User: The target is a bacterial 5'-nucleotidase: MVKDFVFGVDLDGVCADFYGKMRAVMAEWRGVDVETLTPHVSYGLPEWGLLPNEYGRLHRFAVTQRDLFLSVDPVPGAAQAIRRLGTEGVRIRIITHRLFIRYFHKIAVAQTVDWLDRHGIPYWDLCFMRDKALVDADVYVEDSPENIERLQEAGKVVVAFTNSTNVHMHPGPVLRADNWTSVEEIVRDRYYGWLRKANKKLPEAPGHEPPWPNCRHVS
The starting minibinder is: DWEEALEFVLEVFPDWVILSAEEDENTIVFRLRRKNGDDRKVVVYFDNPDDDDFYLIISLDDEDER

Predicted complex (target, then binder):
């Protein structure tokens, strides 16, 4: 059997601008100008004055009444980077906690699949998992401090995708990327190292993006 | 359980055609064809028979490369 080089990709905060969409929904939900809501938030969104348990109500409203998972904007560069890496032979494994939102299992799965298709984000695997360490990958990209810490403690290679929720981590992440250009470079470097160790041929046209949606390039 | 997994798949993927379904202990493997897309393997993994929680993995069903 031929082993693949696997890139484990988080969705919310990494491929999907979750916090940007939540900010717009929050502004509407409270009837305020979006400019009054700081974009520099922590997990649970306390900076917006949410009372205990209001996060769950806001999230439910966003999912059920504003199609959060389908309507969220992609993070700039994510789709293009993922397509290029996939074309070069990286196995794209999307790993998400979206399934574990009480009462919304069907919405979470259906809208996530549709969203990925609409934005041309290819994947070999789409994993709805509670514990991301149970699904193996050679390199991960994550934004959640808890997930970054857990994966690093398990000895995994994790790239922290910078946002306001993870800028104050202590100790800081071993690898950090501020944008998808940086993510792509880190992943490609590790992939090429893996190919050399496996005595496999390097890609002849690195960074070539095939016509969407024929983005299948996995061994 | 089997019936719940099947109902979930049919409701979530109404335009996908079920090609096969196989049960093995705590897992059910569906092979599906998307209406305008690729073939997919959907694995539903039940962590606890008495629990409503489950894991879901949707993978490319690429028989020619296995």

Reply: All structures and binding outcomes here are computed predictions, not measurements.

User: Does R34E+F54W+L56I improve or worsen binding?

Reply: It is predicted to worsen it. Reversing the charge of binder Arg34 removes its salt bridge to target Asp117. Trp54 rests on target His105 instead of Leu99, and Ile56 trades target Val109 for Leu99. The binder shifts, and its Phe13 and Trp16 leave the target's helix. No single mutation can be blamed.

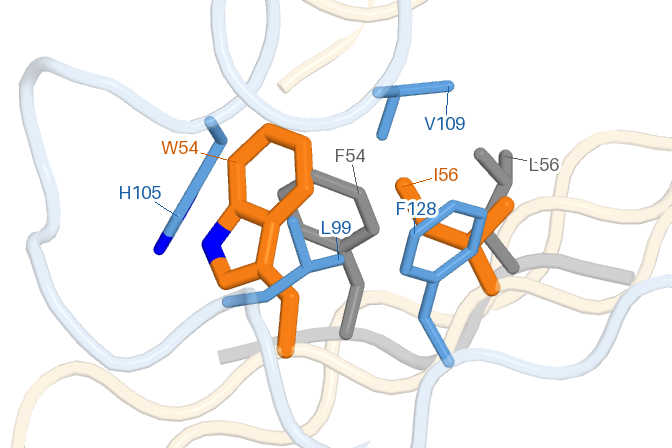
L56I and F54W near target Leu99, His105, Val109 and Phe128, with old side chains gray, new ones orange and target residues blue. Dashes in these pictures mark polar contacts in a single prediction; the text goes by what most predictions agree on, which may be fewer bonds.

User: Which direction does binding move with F54M+L56V+I58L?

Reply: Downward, in the prediction. The binder's fourth strand keeps its backbone hydrogen bonds to target Leu126 and Phe128, and Leu58 adds packing on Phe128. However, Met54 moves from target Leu99 to His105, Val56 moves from target Val109 to Leu99, and binder Phe13 and Trp16 again lose contact. Strand pairing alone appears insufficient.

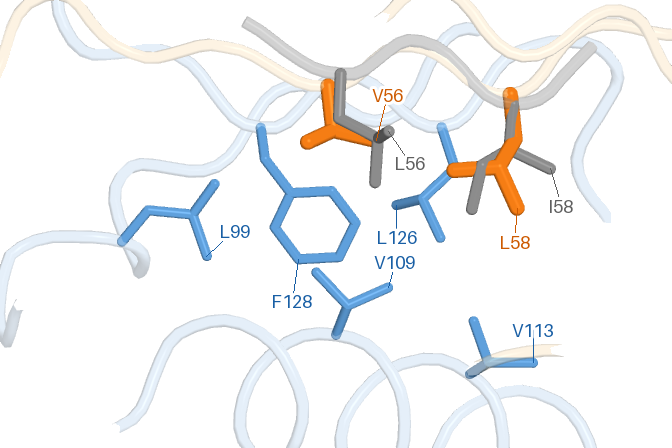
I58L and L56V with target Leu99, Val109, Leu126 and Phe128.

User: Would F8L+E65S bind any differently from the best design so far?

Reply: Yes, it is expected to bind more weakly. Phe8, in the binder's helix, spans target His105, Lys106 and Val109, while the smaller leucine reaches only Lys106. Ser65, in the binder's tail, picks up target Trp124, apparently too little to offset the lost helix packing.

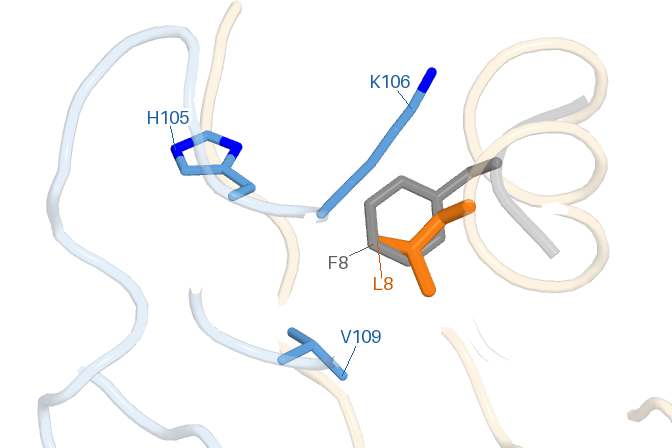
F8L beside target His105, Lys106 and Val109.

User: Is binding gained or reduced with Y55F+I57R?

Reply: Predicted binding is greatly reduced. Binder Ile57 lies against target Cys127 and Met129. Arginine gives up Met129 and forms a salt bridge to target Asp125, but sits near target Arg93, which may repel it. Phe55 loses target Phe100, and the binder changes position.

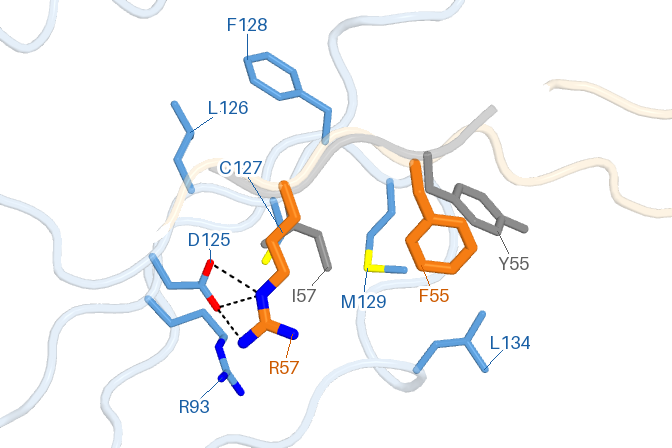
I57R and Y55F with target Arg93, Asp125, Cys127 and Met129.

User: With I58V+L60K, would the complex be more or less stable?

Reply: Less stable, as modelled. Both strand positions keep their backbone hydrogen bonds, and Lys60 still lies against target Trp124. The shorter Val58 no longer packs against target Leu126, a plausible cause, and binder Trp16 loses target Val113.

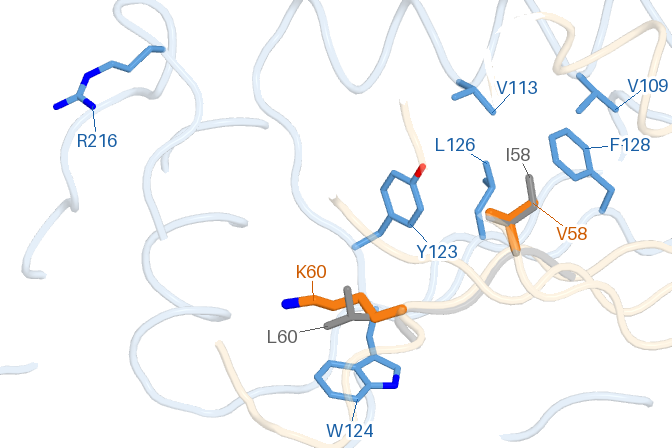
I58V and L60K near target Val113, Trp124 and Leu126.

User: Is F54W+Y55F+L60F affinity-enhancing, affinity-reducing or affinity-neutral?

Reply: Affinity-reducing, by prediction. Phe60 reaches beyond target Trp124 to Tyr123, Pro213 and Asn214, and Trp54 adds target His105. Yet Phe55 loses target Phe100, the binder shifts, and its Glu11 loses the salt bridge to target Lys106. The larger rings may gain local contact at the expense of the overall fit.

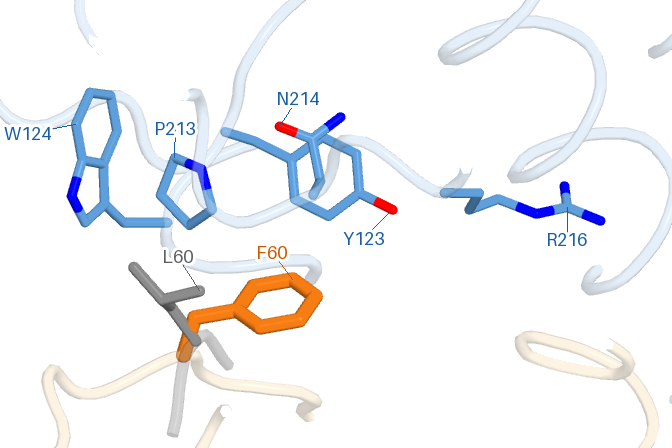
L60F with target Tyr123, Trp124, Pro213 and Asn214.

User: Does F8L+L56F improve or worsen binding?

Reply: It worsens predicted binding sharply. Leu8 loses target His105, while Phe56 touches target Val109 and Phe128 just as leucine does. The binder moves, perhaps to accommodate the ring, and its Phe13, Trp16 and Arg40 lose packing.

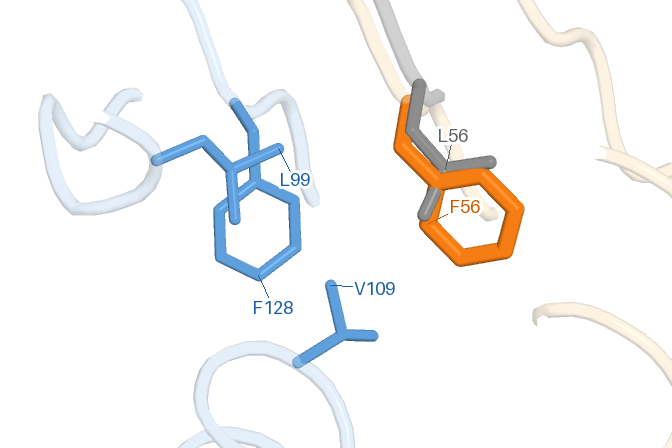
L56F among target Leu99, Val109 and Phe128.

User: Which way does binding move with V12T+Y55D?

Reply: Upward, in the prediction, making this the best design so far. Thr12 keeps valine's contacts with target Lys106, Ala110 and Val109. Asp55 gives up target Phe100 but retains Met129 and engages target Arg130 through a salt bridge and a hydrogen bond to its backbone. Binder Asp47 also pairs with that arginine, replacing Asp53. These polar contacts probably explain the gain, though neither mutation is tested alone. Both carry forward.

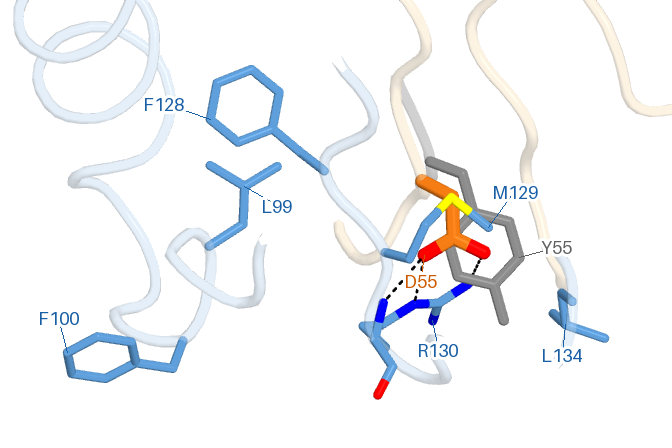
Y55D beside target Phe100, Met129 and Arg130.

User: Would R40K+F46Y bind any differently from that design?

Reply: Yes, far more weakly, according to the model. Arg40, on the binder's third strand, hydrogen-bonds to the backbone of target Tyr123 and Trp124. Lysine, lacking arginine's broad hydrogen-bonding head, loses these bonds and meets target Val218 as the binder shifts. Position 46 has no lasting target contact either way, so R40K is the likelier cause.

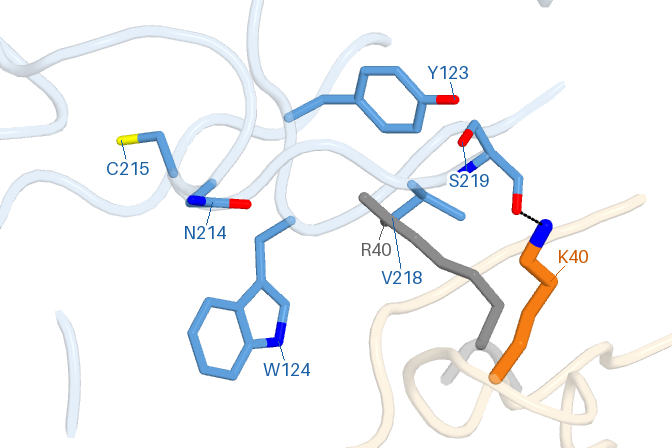
R40K with target Tyr123, Trp124 and Val218.

User: Is binding gained or reduced with D52E+E63G+D64T?

Reply: Predicted binding is gained, and this mutant becomes the best design so far, with all three loop mutations kept. Their own contacts do not explain it: none of the new residues holds the target, and Asp52's salt bridge to target Arg102 disappears. The benefit may be indirect, since binder Arg66 now pairs with target Asp4 and lies on Trp124, albeit near the like-charged target Arg91.

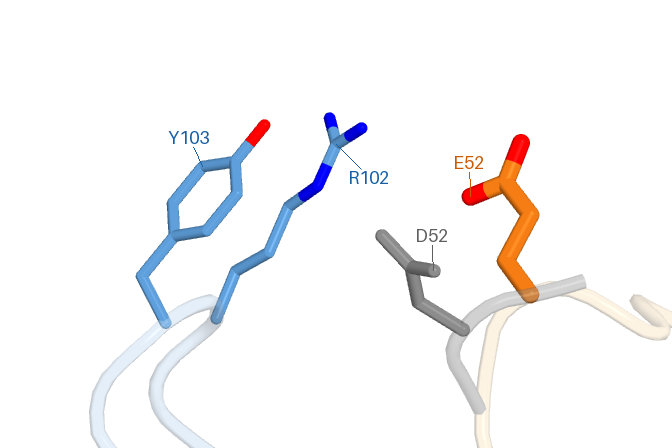
D52E near target Arg102 and Tyr103.

User: If E11W+R40Q+L56I goes in, is the complex more or less stable?

Reply: Much less stable, as computed. Trp11 touches target Lys106 but cannot replace glutamate's salt bridge. Gln40 only grazes target Tyr123, without arginine's hydrogen bonds, and Ile56 again swaps target Val109 for Leu99. Binder Arg66 also lets go of target Asp4 and Trp124.

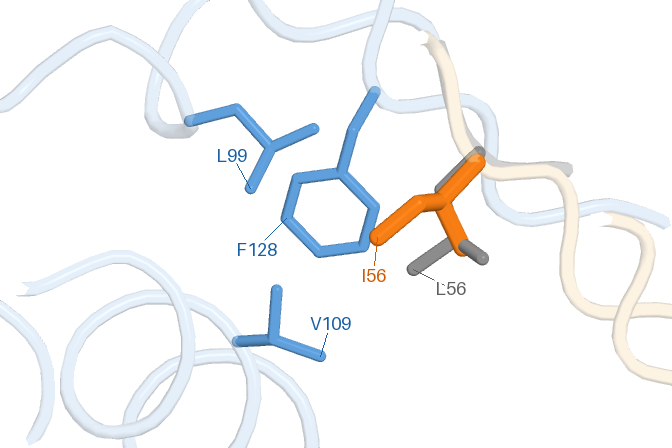
L56I with target Leu99, Val109 and Phe128.

User: How would you categorise the effect of E11D+T12V+D47P on affinity?

Reply: As reducing, in the prediction. Asp11 preserves the salt bridge to target Lys106, Val12 adds packing there, and position 47 makes no stable target contact before or after. The cost may lie elsewhere: binder Asp55 cedes its salt bridge with target Arg130 to binder Asp53, and Phe13 leaves target Val109.

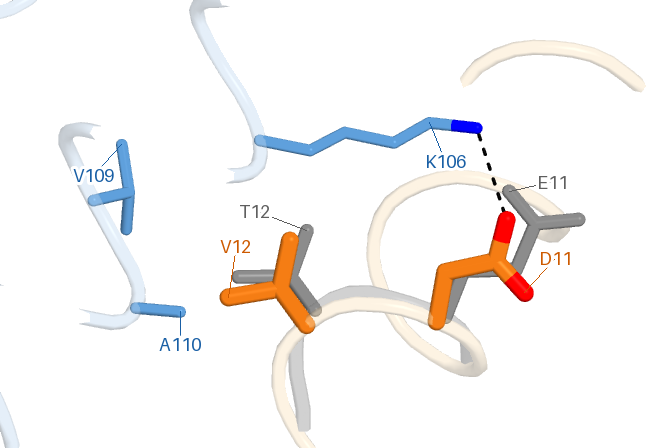
T12V and E11D beside target Lys106, Val109 and Ala110.

User: Does I57V+L60K improve or worsen binding?

Reply: Neither; the prediction looks neutral, and the mutations are not kept. Val57 holds target Cys127 but loses Met129, while Lys60 preserves leucine's backbone bond and packing with target Trp124. Binder Trp16 regains target Val113, possibly offsetting losses at binder Arg40 and Phe54.

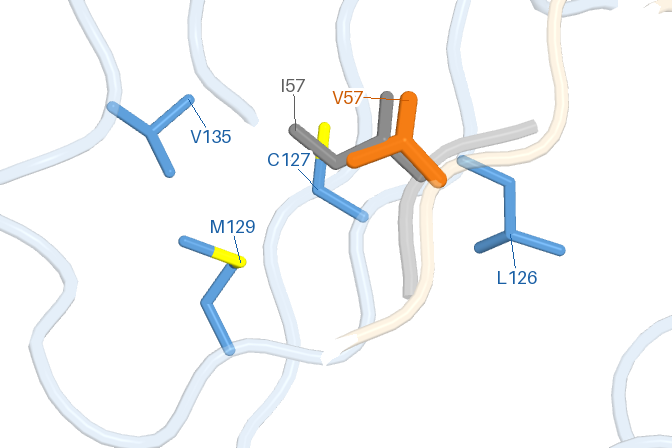
I57V near target Cys127 and Met129.

User: Which direction does binding move with F13L+I57V?

Reply: Downward, as modelled. Leu13, in the loop after the binder's helix, only brushes target Val109, where phenylalanine packs. Val57 again loses target Met129, and binder Thr12, Phe54 and Leu56 each shed some packing. Since I57V also appears in the neutral mutant, suspicion falls on F13L.

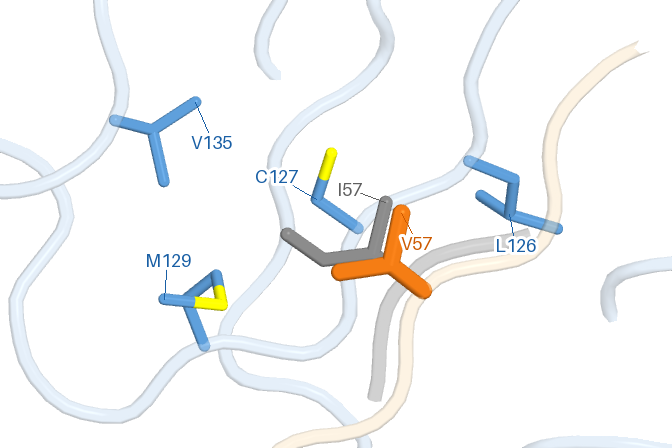
I57V with target Leu126, Cys127, Met129 and Val135.

User: Would E11Y+F13I+L56I bind any differently from the best design so far?

Reply: Yes, weaker binding is predicted. Tyr11 and Ile13 disengage from target Lys106 and Val109, and Ile56 again favors target Leu99 over Val109. Every beta-branched replacement at 56 makes that switch, suggesting that leucine's shape reaches the target's helix better.

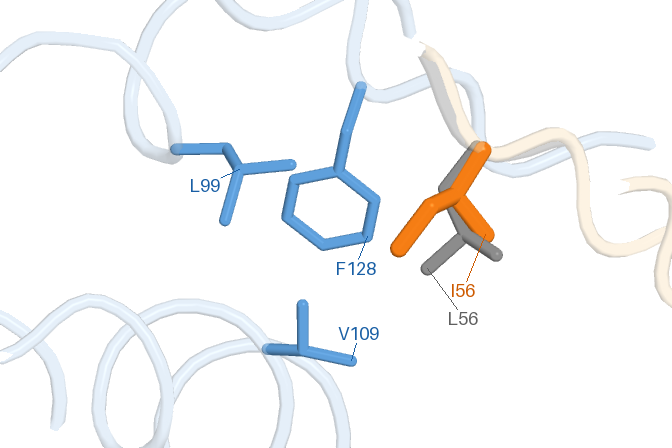
L56I beside target Leu99, Val109 and Phe128.

User: Is binding gained or reduced with E11R+F13Y+I58V?

Reply: Greatly reduced, in the prediction. The binder cannot be placed reliably, so its new contacts are unknown. Arg11 would put a positive charge where glutamate pairs with target Lys106, and the other mutations alter side chains that cover target Val109 and Leu126. Any of these could contribute.

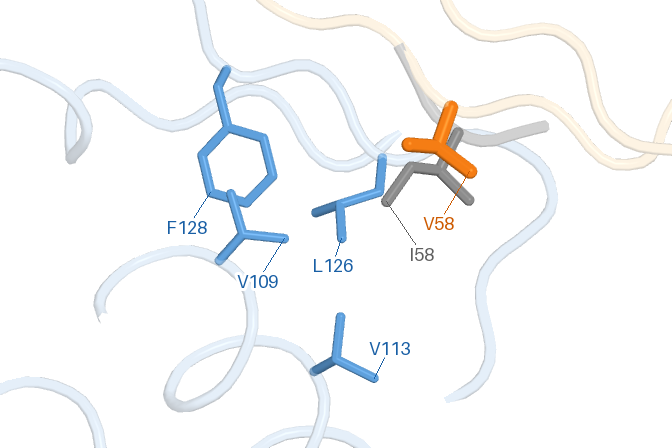
I58V with target Val109, Val113, Leu126 and Phe128.

User: Would D38E+F54W+I58K make the complex more or less stable?

Reply: Far less stable, as computed, and again there is no trustworthy bound arrangement. Binder Asp38 only skims target His217, whereas Phe54 covers target Leu99 and His105, and Ile58 covers target Leu126. A charged lysine at that last, hydrophobic site is a plausible problem, but this is inference.

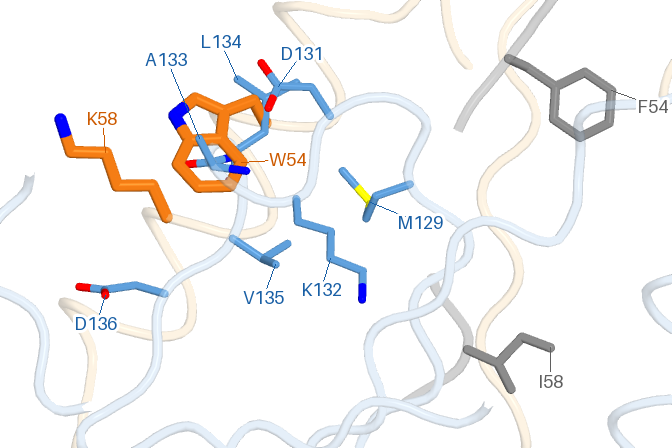
I58K and F54W overlaid on the earlier design's pose, with target Met129, Asp131, Leu134 and Val135.

User: Is F13P+D53G+F54N affinity-enhancing, affinity-reducing or affinity-neutral?

Reply: Strongly affinity-reducing, by prediction. Pro13 loses target Val109, as does binder Thr12. Gly53 gives up target Arg130, and the polar Asn54 scarcely reaches target Leu99 and His105. Removing both aromatic rings probably costs hydrophobic packing, and glycine may loosen the strand.

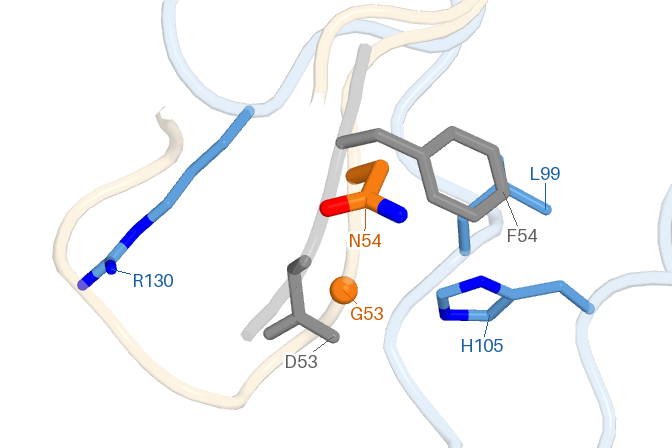
F54N and D53G near target Leu99, His105 and Arg130.

User: Which design is best overall?

Reply: The one carrying V12T+D52E+Y55D+E63G+D64T, which has a confidently modelled interface and is predicted to bind far better than the start.
Its sequence is: DWEEALEFVLETFPDWVILSAEEDENTIVFRLRRKNGDDRKVVVYFDNPDDEDFDLIISLDDGTER

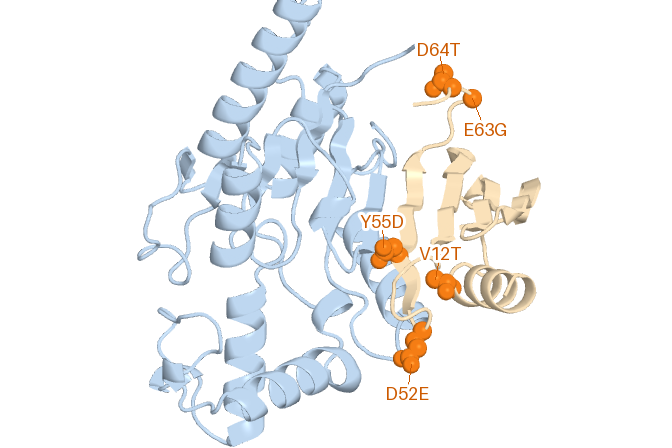
The final complex, with the target pale blue, the binder pale orange and side chains that differ from the start as orange spheres.

User: What does this target want from a binder?

Reply: The predictions favor a strand whose positions 56, 58 and 60 pair with the backbone of target Phe128, Leu126 and Trp124. Along it they prefer hydrophobic side chains of particular shapes: Phe54, Leu56, Ile57 and Ile58, although valine at 57 with lysine at 60 is tolerated. Against the target's helix, they favor aromatic binder Phe8 and Phe13 over target Val109, a small residue at 12, and Glu11 opposite target Lys106.

Around this core, the favored polar anchors are binder Arg34 at target Asp117, binder Arg40 at the backbone of target Tyr123 and Trp124, and binder Asp55 at target Arg130. A tail that lets Arg66 reach target Asp4 may also help.

The predictions disfavor mutants that shrink the rings at 8 or 13, remove the acid at 11, replace Arg40, Phe54, Leu56 or Ile58, or put a positive charge at 57. Because the mutations come in groups, each of these single-position preferences remains an inference.